Reshaping a nanobody against a Campylobacter copper-binding protein

The target, a Campylobacter copper-binding protein (DUF461 domain): MKKLFVFFIFLTYCFSGEIEISNVFAKQTMDHKNGAVFMDITNNLEADVKIIGASSSAYEAVELHTHKIMDNMMAMVKINDIDIPKDSTIKLMPKGLHFMLFGAKKEINNNKGIDLTINFNTGKSVTIKNILLFDAKKKLFLEK

The starting nanobody: EVQLVESGGGLVQAGGSLRLSCVASGIIVEFSILAWYRQPPGNERDWVATIASGFPQYADSVKGRFTVSRDNAKNTLYLQMNSLEPEDTATYYCWDEWNGIWGQGTLVTVSS

Predicted starting complex, target first:
């Protein structure tokens, strides 16, 4: 009498639903040496989280930035973290919070794009692959 | 309103040096991505140098001869140009990546 083994089908990716990233787009400077990445980030966790850093294999550095008006002058300011409250969506956009990409290591293959790894204060990371970079022909931070 | 005003261009013999200045208003130079471009007579604008987040970056043709820098107290971007060659003859423009704004340019002529 043959015993039937219950075939366990692989059901889920147990961590992918905690932080959602959507609406990713990127632009590069006219010299193709620097760029910016924008996105929406939704925190579906039970607790507030922070982005504490990021990296890309294509660039020497990735920084967290925001735009400020300081003494009636425009400034692009490096920041140490980005707060993402529980049950919220934060928009990283040209006139606000964004990732800056500095020092392209090689000419970017725009058919493949770049990677971005985002580090959270929880000790977890998210990697976005194949981010295509659009030329910022006149302005780095044009709207979509 | 953002404005960029270049100065320091002129006539120089090959092997000589010039320092270009770009005085900014409406932006804080320390907290901006600023670049130098140049337009040789009858040609397109070519990238020369960029300063972003403590990293100066240079076109291969000027690397080792040109230095981009900032004076934050004067809100000014500089381009120090050494060992000038006739091929460096161009109108040099300051560029604000933040706002997509050009300066009016300063002419550099390098005679042989």
């Amino acid at each position: 009498m043959k015993k039937l083994f219950v075939f366990f089908i692989f059901l889920t990716y147990c961590f992918s639903g905690e932080i959602e990233i959507s609406n990713v787009f990127a632009k590069q400077t006219m010299d193709h040496k620097n760029g910016a990445v924008f996105m929406d980030i939704t925190n579906n966790l039970e607790a507030d989280v922070k982005i504490i850093g990021a990296s890309s294999s294509a660039y020497e550095a990735v920084e967290l930035h925001t735009h400020k008006i300081m003494d009636n002058m425009m400034a692009m300011v490096k920041i140490n973290d980005i707060d993402i409250p529980k049950d919220s969506t934060i928009k990283l956009m040209p006139k606000g919070l964004h990732f800056m990409l500095f020092g392209a290591k090689k000419e970017i293959n725009n058919n493949k794009g770049i990677d971005l790894t985002i580090n959270f204060n929880t000790g977890k990371s998210v990697t976005i692959k194949n981010i295509l970079l659009f030329d910022a022909k006149k302005k780095l931070f044009l709207e979509k | 309103e953002v404005q960029l005003v270049e100065s320091g261009g002129g006539l120089v013999q090959a092997g000589g040096s010039l320092r270009l200045s770009c005085v900014a208003s409406g932006i804080i130079v320390e907290f901006s991505i600023l670049a130098w471009y140049r337009q040789p007579p009858g040609n397109e604008r070519d990238w020369v140098a960029t300063i972003a987040s403590g990293f100066p970056q240079y076109a291969d043709s000027v690397k080792g001869r040109f230095t981009v820098s900032r004076d934050n107290a004067k809100n000014t971007l500089y381009l120090q140009m050494n060992s000038l060659e006739p091929e460096d003859t161009a109108t040099y423009y300051c560029w604000d990546e933040w706002n997509g704004i050009w300066g009016q340019g300063t002419l550099v002529t390098v005679s042989s």

The site combines exposed methionines with a few polar residues. The nanobody's CDR1 loop lies along the target strand running from Met73 to Met76, CDR2 meets target Glu63 and Phe102, and CDR3 and the framework face the target loop carrying Thr29, Met30 and Asp31. All mutations are in the nanobody, and numbering is sequential along each chain, not an antibody scheme. The structures and the changes in binding are all computed, not measured.

Step 1. Does changing phenylalanine 31 to tyrosine and leucine 34 to isoleucine gain or lose affinity? Result: Neither; predicted affinity is conserved, so we keep the starting design. Tyr31 retains the contacts with target Ala75 and Met76, including the backbone hydrogen bond to Met76, and also reaches Met70. The extra hydroxyl seems tolerated. Neither side chain at position 34 steadily touches the target.

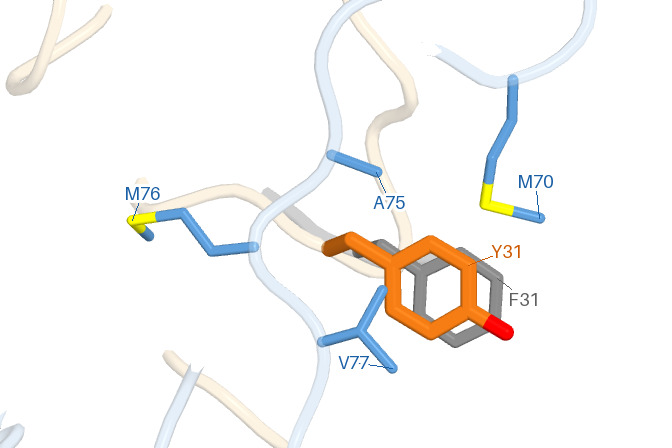
Phenylalanine 31 to tyrosine beside target Met70, Ala75 and Met76, with the old side chain gray, the new one orange and target residues blue. Each close-up shows one of several predicted models, with close polar atoms joined by dashes; a bond that most other predictions lack is treated as absent in the text.

Step 2. With glycine 26 to alanine and serine 53 to alanine, is binding tighter or looser? Result: Much looser, as modelled. In CDR1, position 26 loses its backbone hydrogen bond to target Met74. In CDR2, Ala53 still rests on target Phe102 but lacks the hydroxyl that bonded to Glu63. Either loss could matter, and a new contact between binder Trp98 and target Phe38 does not compensate.

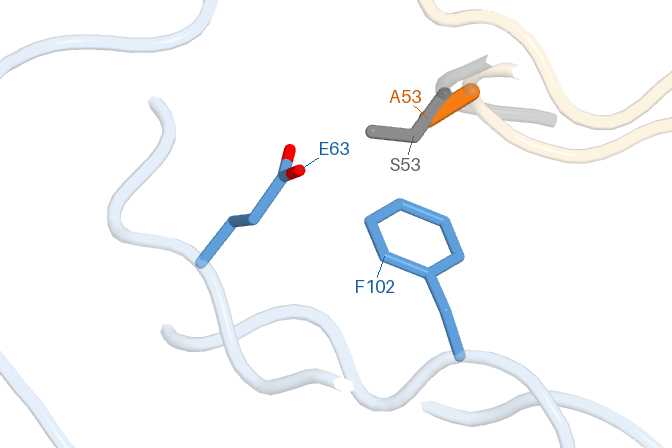
Serine 53 to alanine, with target Glu63 and Phe102.

Step 3. Does changing threonine 50 to phenylalanine and phenylalanine 55 to tyrosine raise, lower or preserve binding? Result: It sharply lowers predicted binding, and no reliable complex emerges. Thr50 hydrogen-bonds to target Asp31, something a bulky hydrocarbon ring cannot do. Phe55 only grazes target Ala61, making position 50 the likelier culprit.

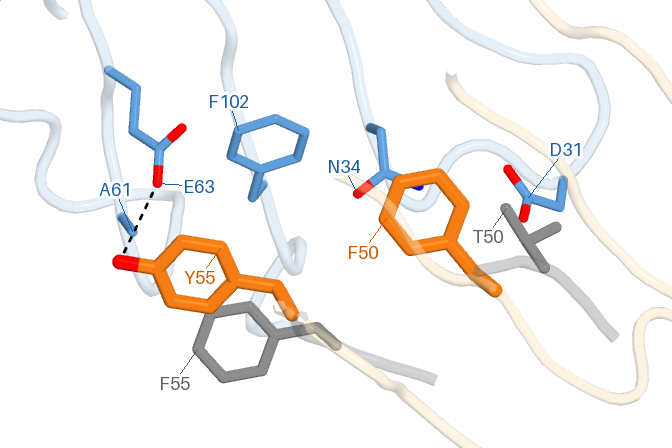
Threonine 50 to phenylalanine and phenylalanine 55 to tyrosine, with target Asp31, Ala61 and Phe102.

Step 4. If we ordered phenylalanine 31 to tyrosine with threonine 50 to phenylalanine, should we expect better or worse binding? Result: Far worse, again with no dependable predicted placement. Tyr31 was tolerated in step 1, while Phe50 is common to both collapses. That suggests target Asp31 needs a small polar neighbour here.

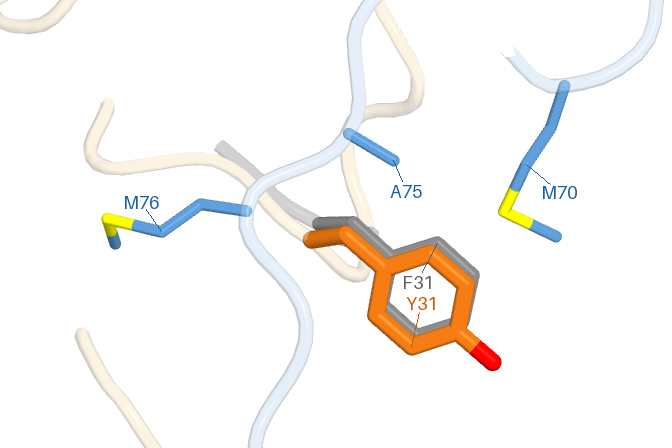
Phenylalanine 31 to tyrosine, with target Met70, Ala75 and Met76.

Step 5. Does the variant with glycine 26 to serine and asparagine 99 to glycine gain or lose affinity? Result: It loses predicted affinity. Like alanine before it, Ser26 gives up the backbone bond to target Met74. Glycine may permit a backbone shape that other residues resist. In CDR3, position 99 merely trades faint contacts, though glycine could also loosen that loop.

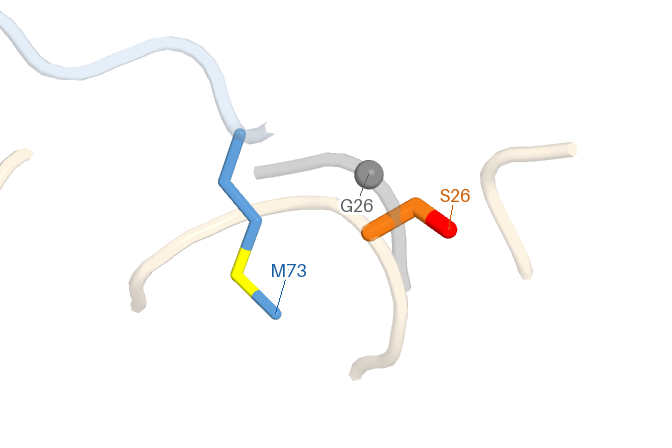
Glycine 26 to serine, with target Met73.

Step 6. Do glycine 54 to arginine and asparagine 99 to histidine make a tighter or a looser binder? Result: Tighter in the model, and this becomes the best design so far. Gly54 had no steady contact, whereas Arg54 forms a salt bridge with target Glu63, and neighbouring binder Phe55 now settles against target Glu60. His99 only brushes target Met74. The charge pairing is the likelier explanation, although neither mutation is tested alone.

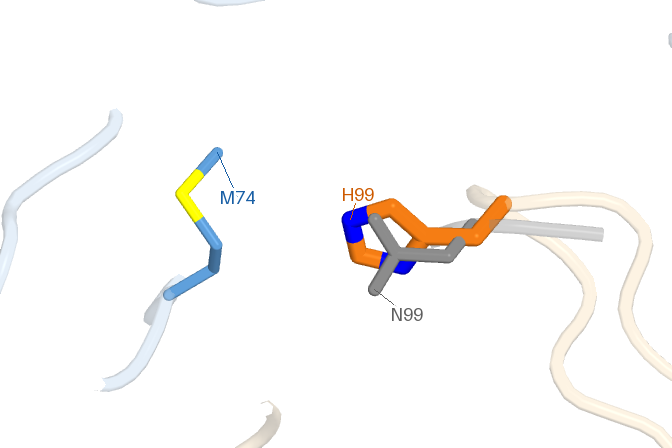
Asparagine 99 to histidine, with target Met74.

Step 7. Does changing isoleucine 28 to valine and isoleucine 33 to leucine raise, lower or preserve binding? Result: It preserves predicted binding, and the step 6 design stays. Val28 keeps target Met73, exchanges Met70 for Ala75 and makes a backbone bond to Met74. Leu33 only skims target Thr29 and Met100, which isoleucine pressed against. Small gains and losses among similar hydrophobic side chains may cancel.

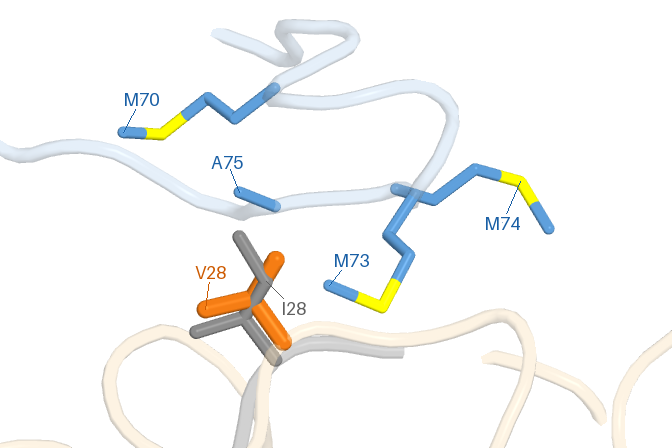
Isoleucine 28 to valine, with target Met70, Met73, Met74 and Ala75.

Step 8. Would an order for serine 32 to arginine with proline 56 to leucine bring a better or a worse binder? Result: Better, by prediction, and both mutations carry forward. Ser32 had no steady partner, but the longer Arg32 hydrogen-bonds to the backbone of target Met74. Position 56 has no lasting target contact before or after, so any contribution is probably indirect, perhaps through the shape of CDR2.

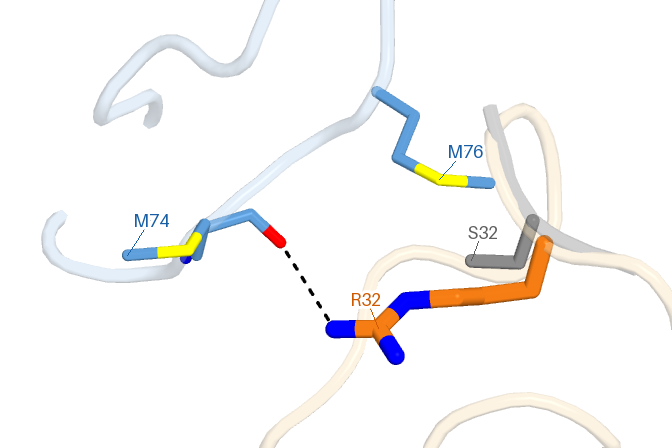
Serine 32 to arginine, with target Met74 and Met76.

Step 9. Is affinity gained or lost with alanine 52 to proline and glutamate 97 to leucine? Result: Much of the predicted affinity is lost, and the placement becomes uncertain. Glu97 sits near the like-charged target Asp31, but it also contacts Thr29 and hydrogen-bonds to the Met30 backbone. Leucine removes the repulsion along with the polar group. Proline could separately distort CDR2 where Ala52 meets target Phe102, so the cause stays open.

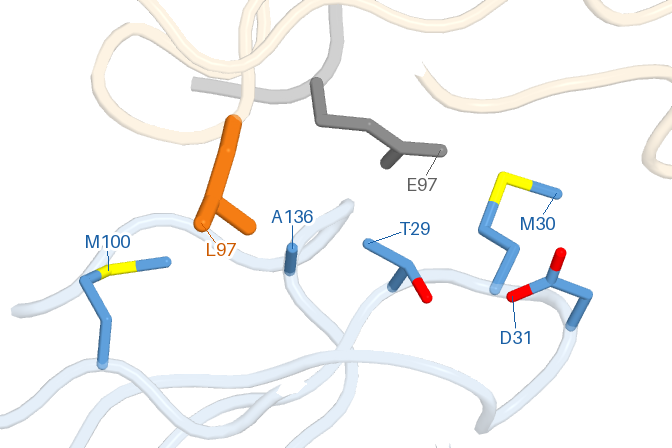
Glutamate 97 to leucine, with target Thr29, Met30 and Asp31.

Step 10. Relative to the best design so far, is glycine 26 to isoleucine with isoleucine 33 to arginine tighter or looser? Result: Far looser in the prediction, with no credible docked arrangement. Ile33 lies against target Thr29, where a long, charged side chain may not fit. Gly26 now only grazes target Met73, but a branched replacement could strain CDR1.

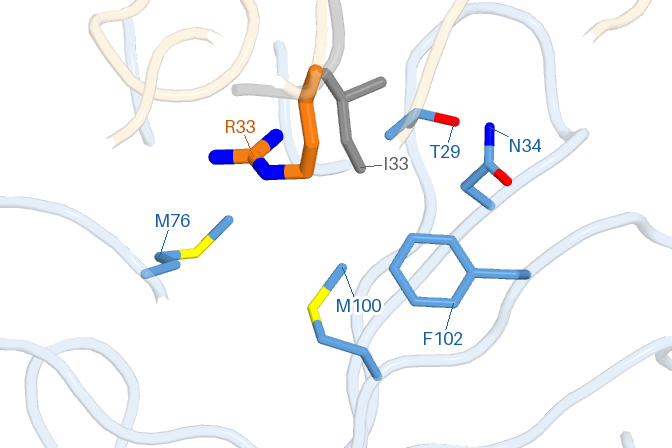
Isoleucine 33 to arginine, laid onto the earlier design's pose, with target Thr29, Met76 and Met100.

Step 11. Does changing glycine 26 to serine and phenylalanine 55 to leucine raise, lower or preserve binding? Result: It greatly lowers computed binding. Leu55 keeps target Phe102 but loses Ala61, and Ser26 has no steady contact. The nanobody shifts, pulling its Ile28 off target Met70 and its Phe31 off Met70 and Ala75. Both mutations may play a part.

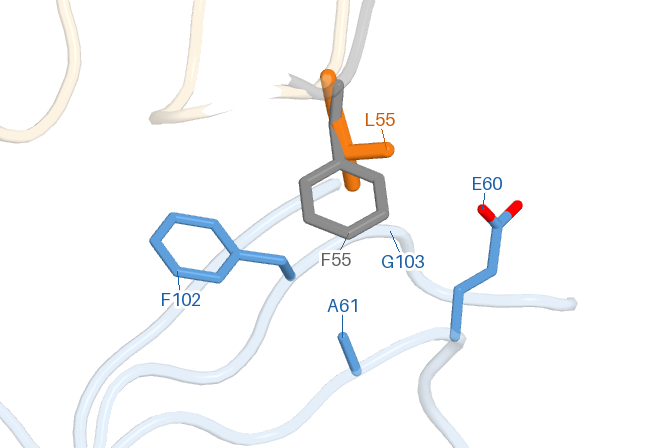
Phenylalanine 55 to leucine, with target Glu60, Ala61 and Phe102.

Step 12. Suppose we order glycine 26 to leucine with phenylalanine 31 to leucine: better or worse? Result: Much worse, with a steep drop in predicted binding. Leu26 gains contact with target Met73, but Leu31 holds none of the ring's contacts with target Met70, Ala75 and Val77. The nanobody moves, and its Ile28 leaves target Met70 and Met73. Leucine may be too small to cover this patch.

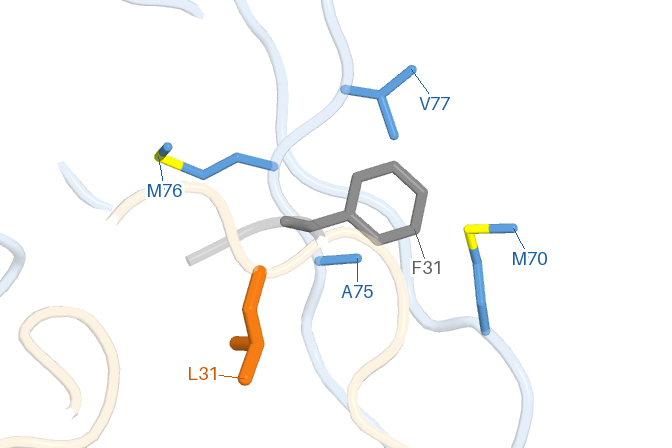
Phenylalanine 31 to leucine, with target Met70, Ala75 and Val77.

Step 13. Does glycine 26 to histidine, paired with phenylalanine 31 to leucine, gain or lose affinity? Result: It loses modelled affinity. His26 just brushes target Met73, as glycine did. Leu31 keeps target Ala75 but misses Met70 and Val77, while binder Trp98 picks up target His67. This again suggests a preference for a ring at 31, although position 26 changes too.

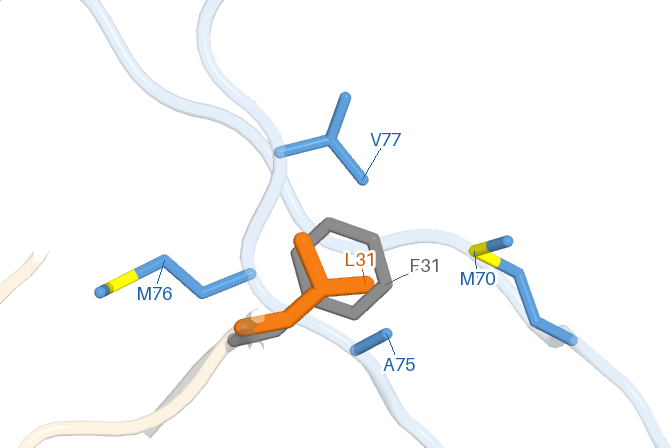
Phenylalanine 31 to leucine, with target Met70, Ala75, Met76 and Val77.

Step 14. Is the nanobody tighter or looser with arginine 32 to serine and tryptophan 95 to phenylalanine? Result: Tighter, as predicted, giving a new best design so far. Phe95 keeps target Met30 while releasing Lys137. Arg32's bond to target Met74 goes, but binder Gly26 and Ile28 regain backbone bonds to that residue and Ile27 leans against it. Binder Phe31 lets go of target Met70 and Val77. Arginine may have competed with this backbone pairing, so its role in step 8 is uncertain, and the smaller ring at 95 may also help.

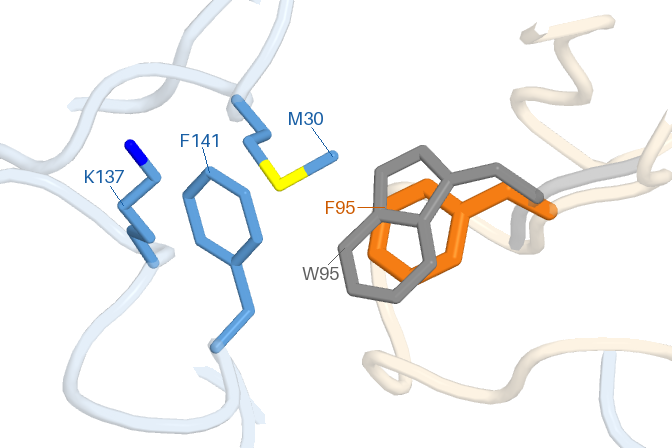
Tryptophan 95 to phenylalanine, with target Met30, Lys137 and Phe141.

Step 15. Does changing isoleucine 33 to arginine and phenylalanine 95 to lysine raise, lower or preserve binding? Result: It lowers predicted binding drastically, leaving no trustworthy complex. Ile33 nestles against target Thr29, Met76 and Met100, and Phe95 against Met30. Both mutations put a charge into largely hydrophobic surroundings, which is probably costly.

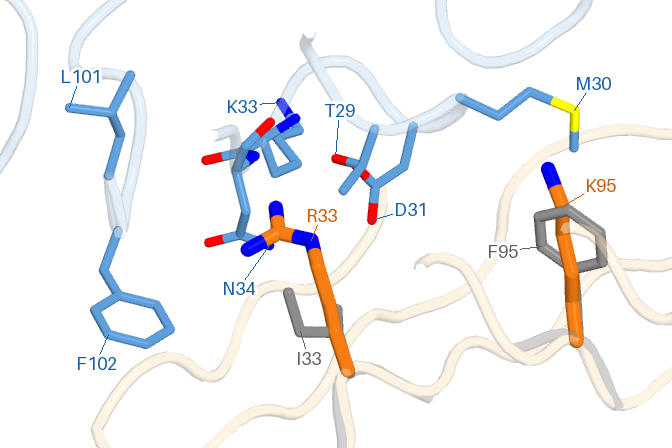
Isoleucine 33 to arginine and phenylalanine 95 to lysine, laid onto the earlier design's pose, with target Thr29, Met30 and Asp31.

The best design overall comes from step 14. It carries glycine 54 to arginine, proline 56 to leucine, tryptophan 95 to phenylalanine and asparagine 99 to histidine, with serine restored at 32. It is predicted to bind far better than the start, through a confidently modelled interface.

The final nanobody: EVQLVESGGGLVQAGGSLRLSCVASGIIVEFSILAWYRQPPGNERDWVATIASRFLQYADSVKGRFTVSRDNAKNTLYLQMNSLEPEDTATYYCFDEWHGIWGQGTLVTVSS

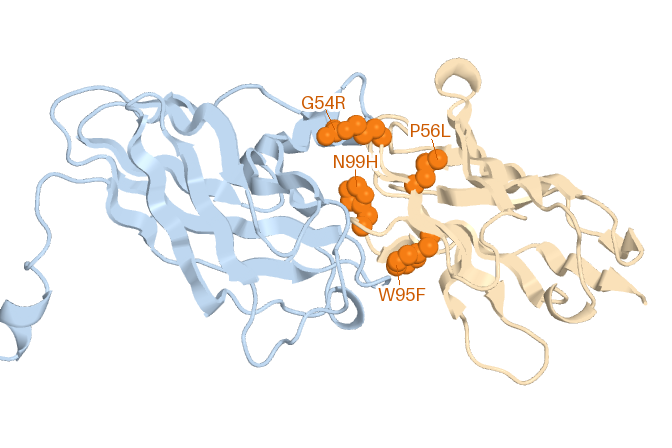
The final complex, with the target pale blue, the nanobody pale orange and side chains that differ from the start as orange spheres.

So what does this target want? The predictions favor a CDR1 that pairs its backbone with target Met74 and Met76, with glycine at 26, aliphatic side chains at 28 and 33, and an aromatic ring at 31. In CDR2, they favor small, polar Thr50 facing target Asp31, Ala52, Ser53 and Phe55 against target Phe102, and positively charged Arg54 opposite target Glu63. In CDR3, Phe95 covers target Met30 alongside framework Tyr37 and Trp102, Glu97 bonds to that target loop's backbone, and His99 bonds to target His67. Trp98, never mutated, fills a broad patch including target Phe38, Met76 and Met100.

Because the mutations come in pairs, the warnings are inferences. The predictions disfavor replacing Gly26, putting a bulky ring at 50, shrinking the rings at 31 or 55 to leucine, combining proline at 52 with leucine at 97, and placing positive charges at 33 or 95 among the target's methionines.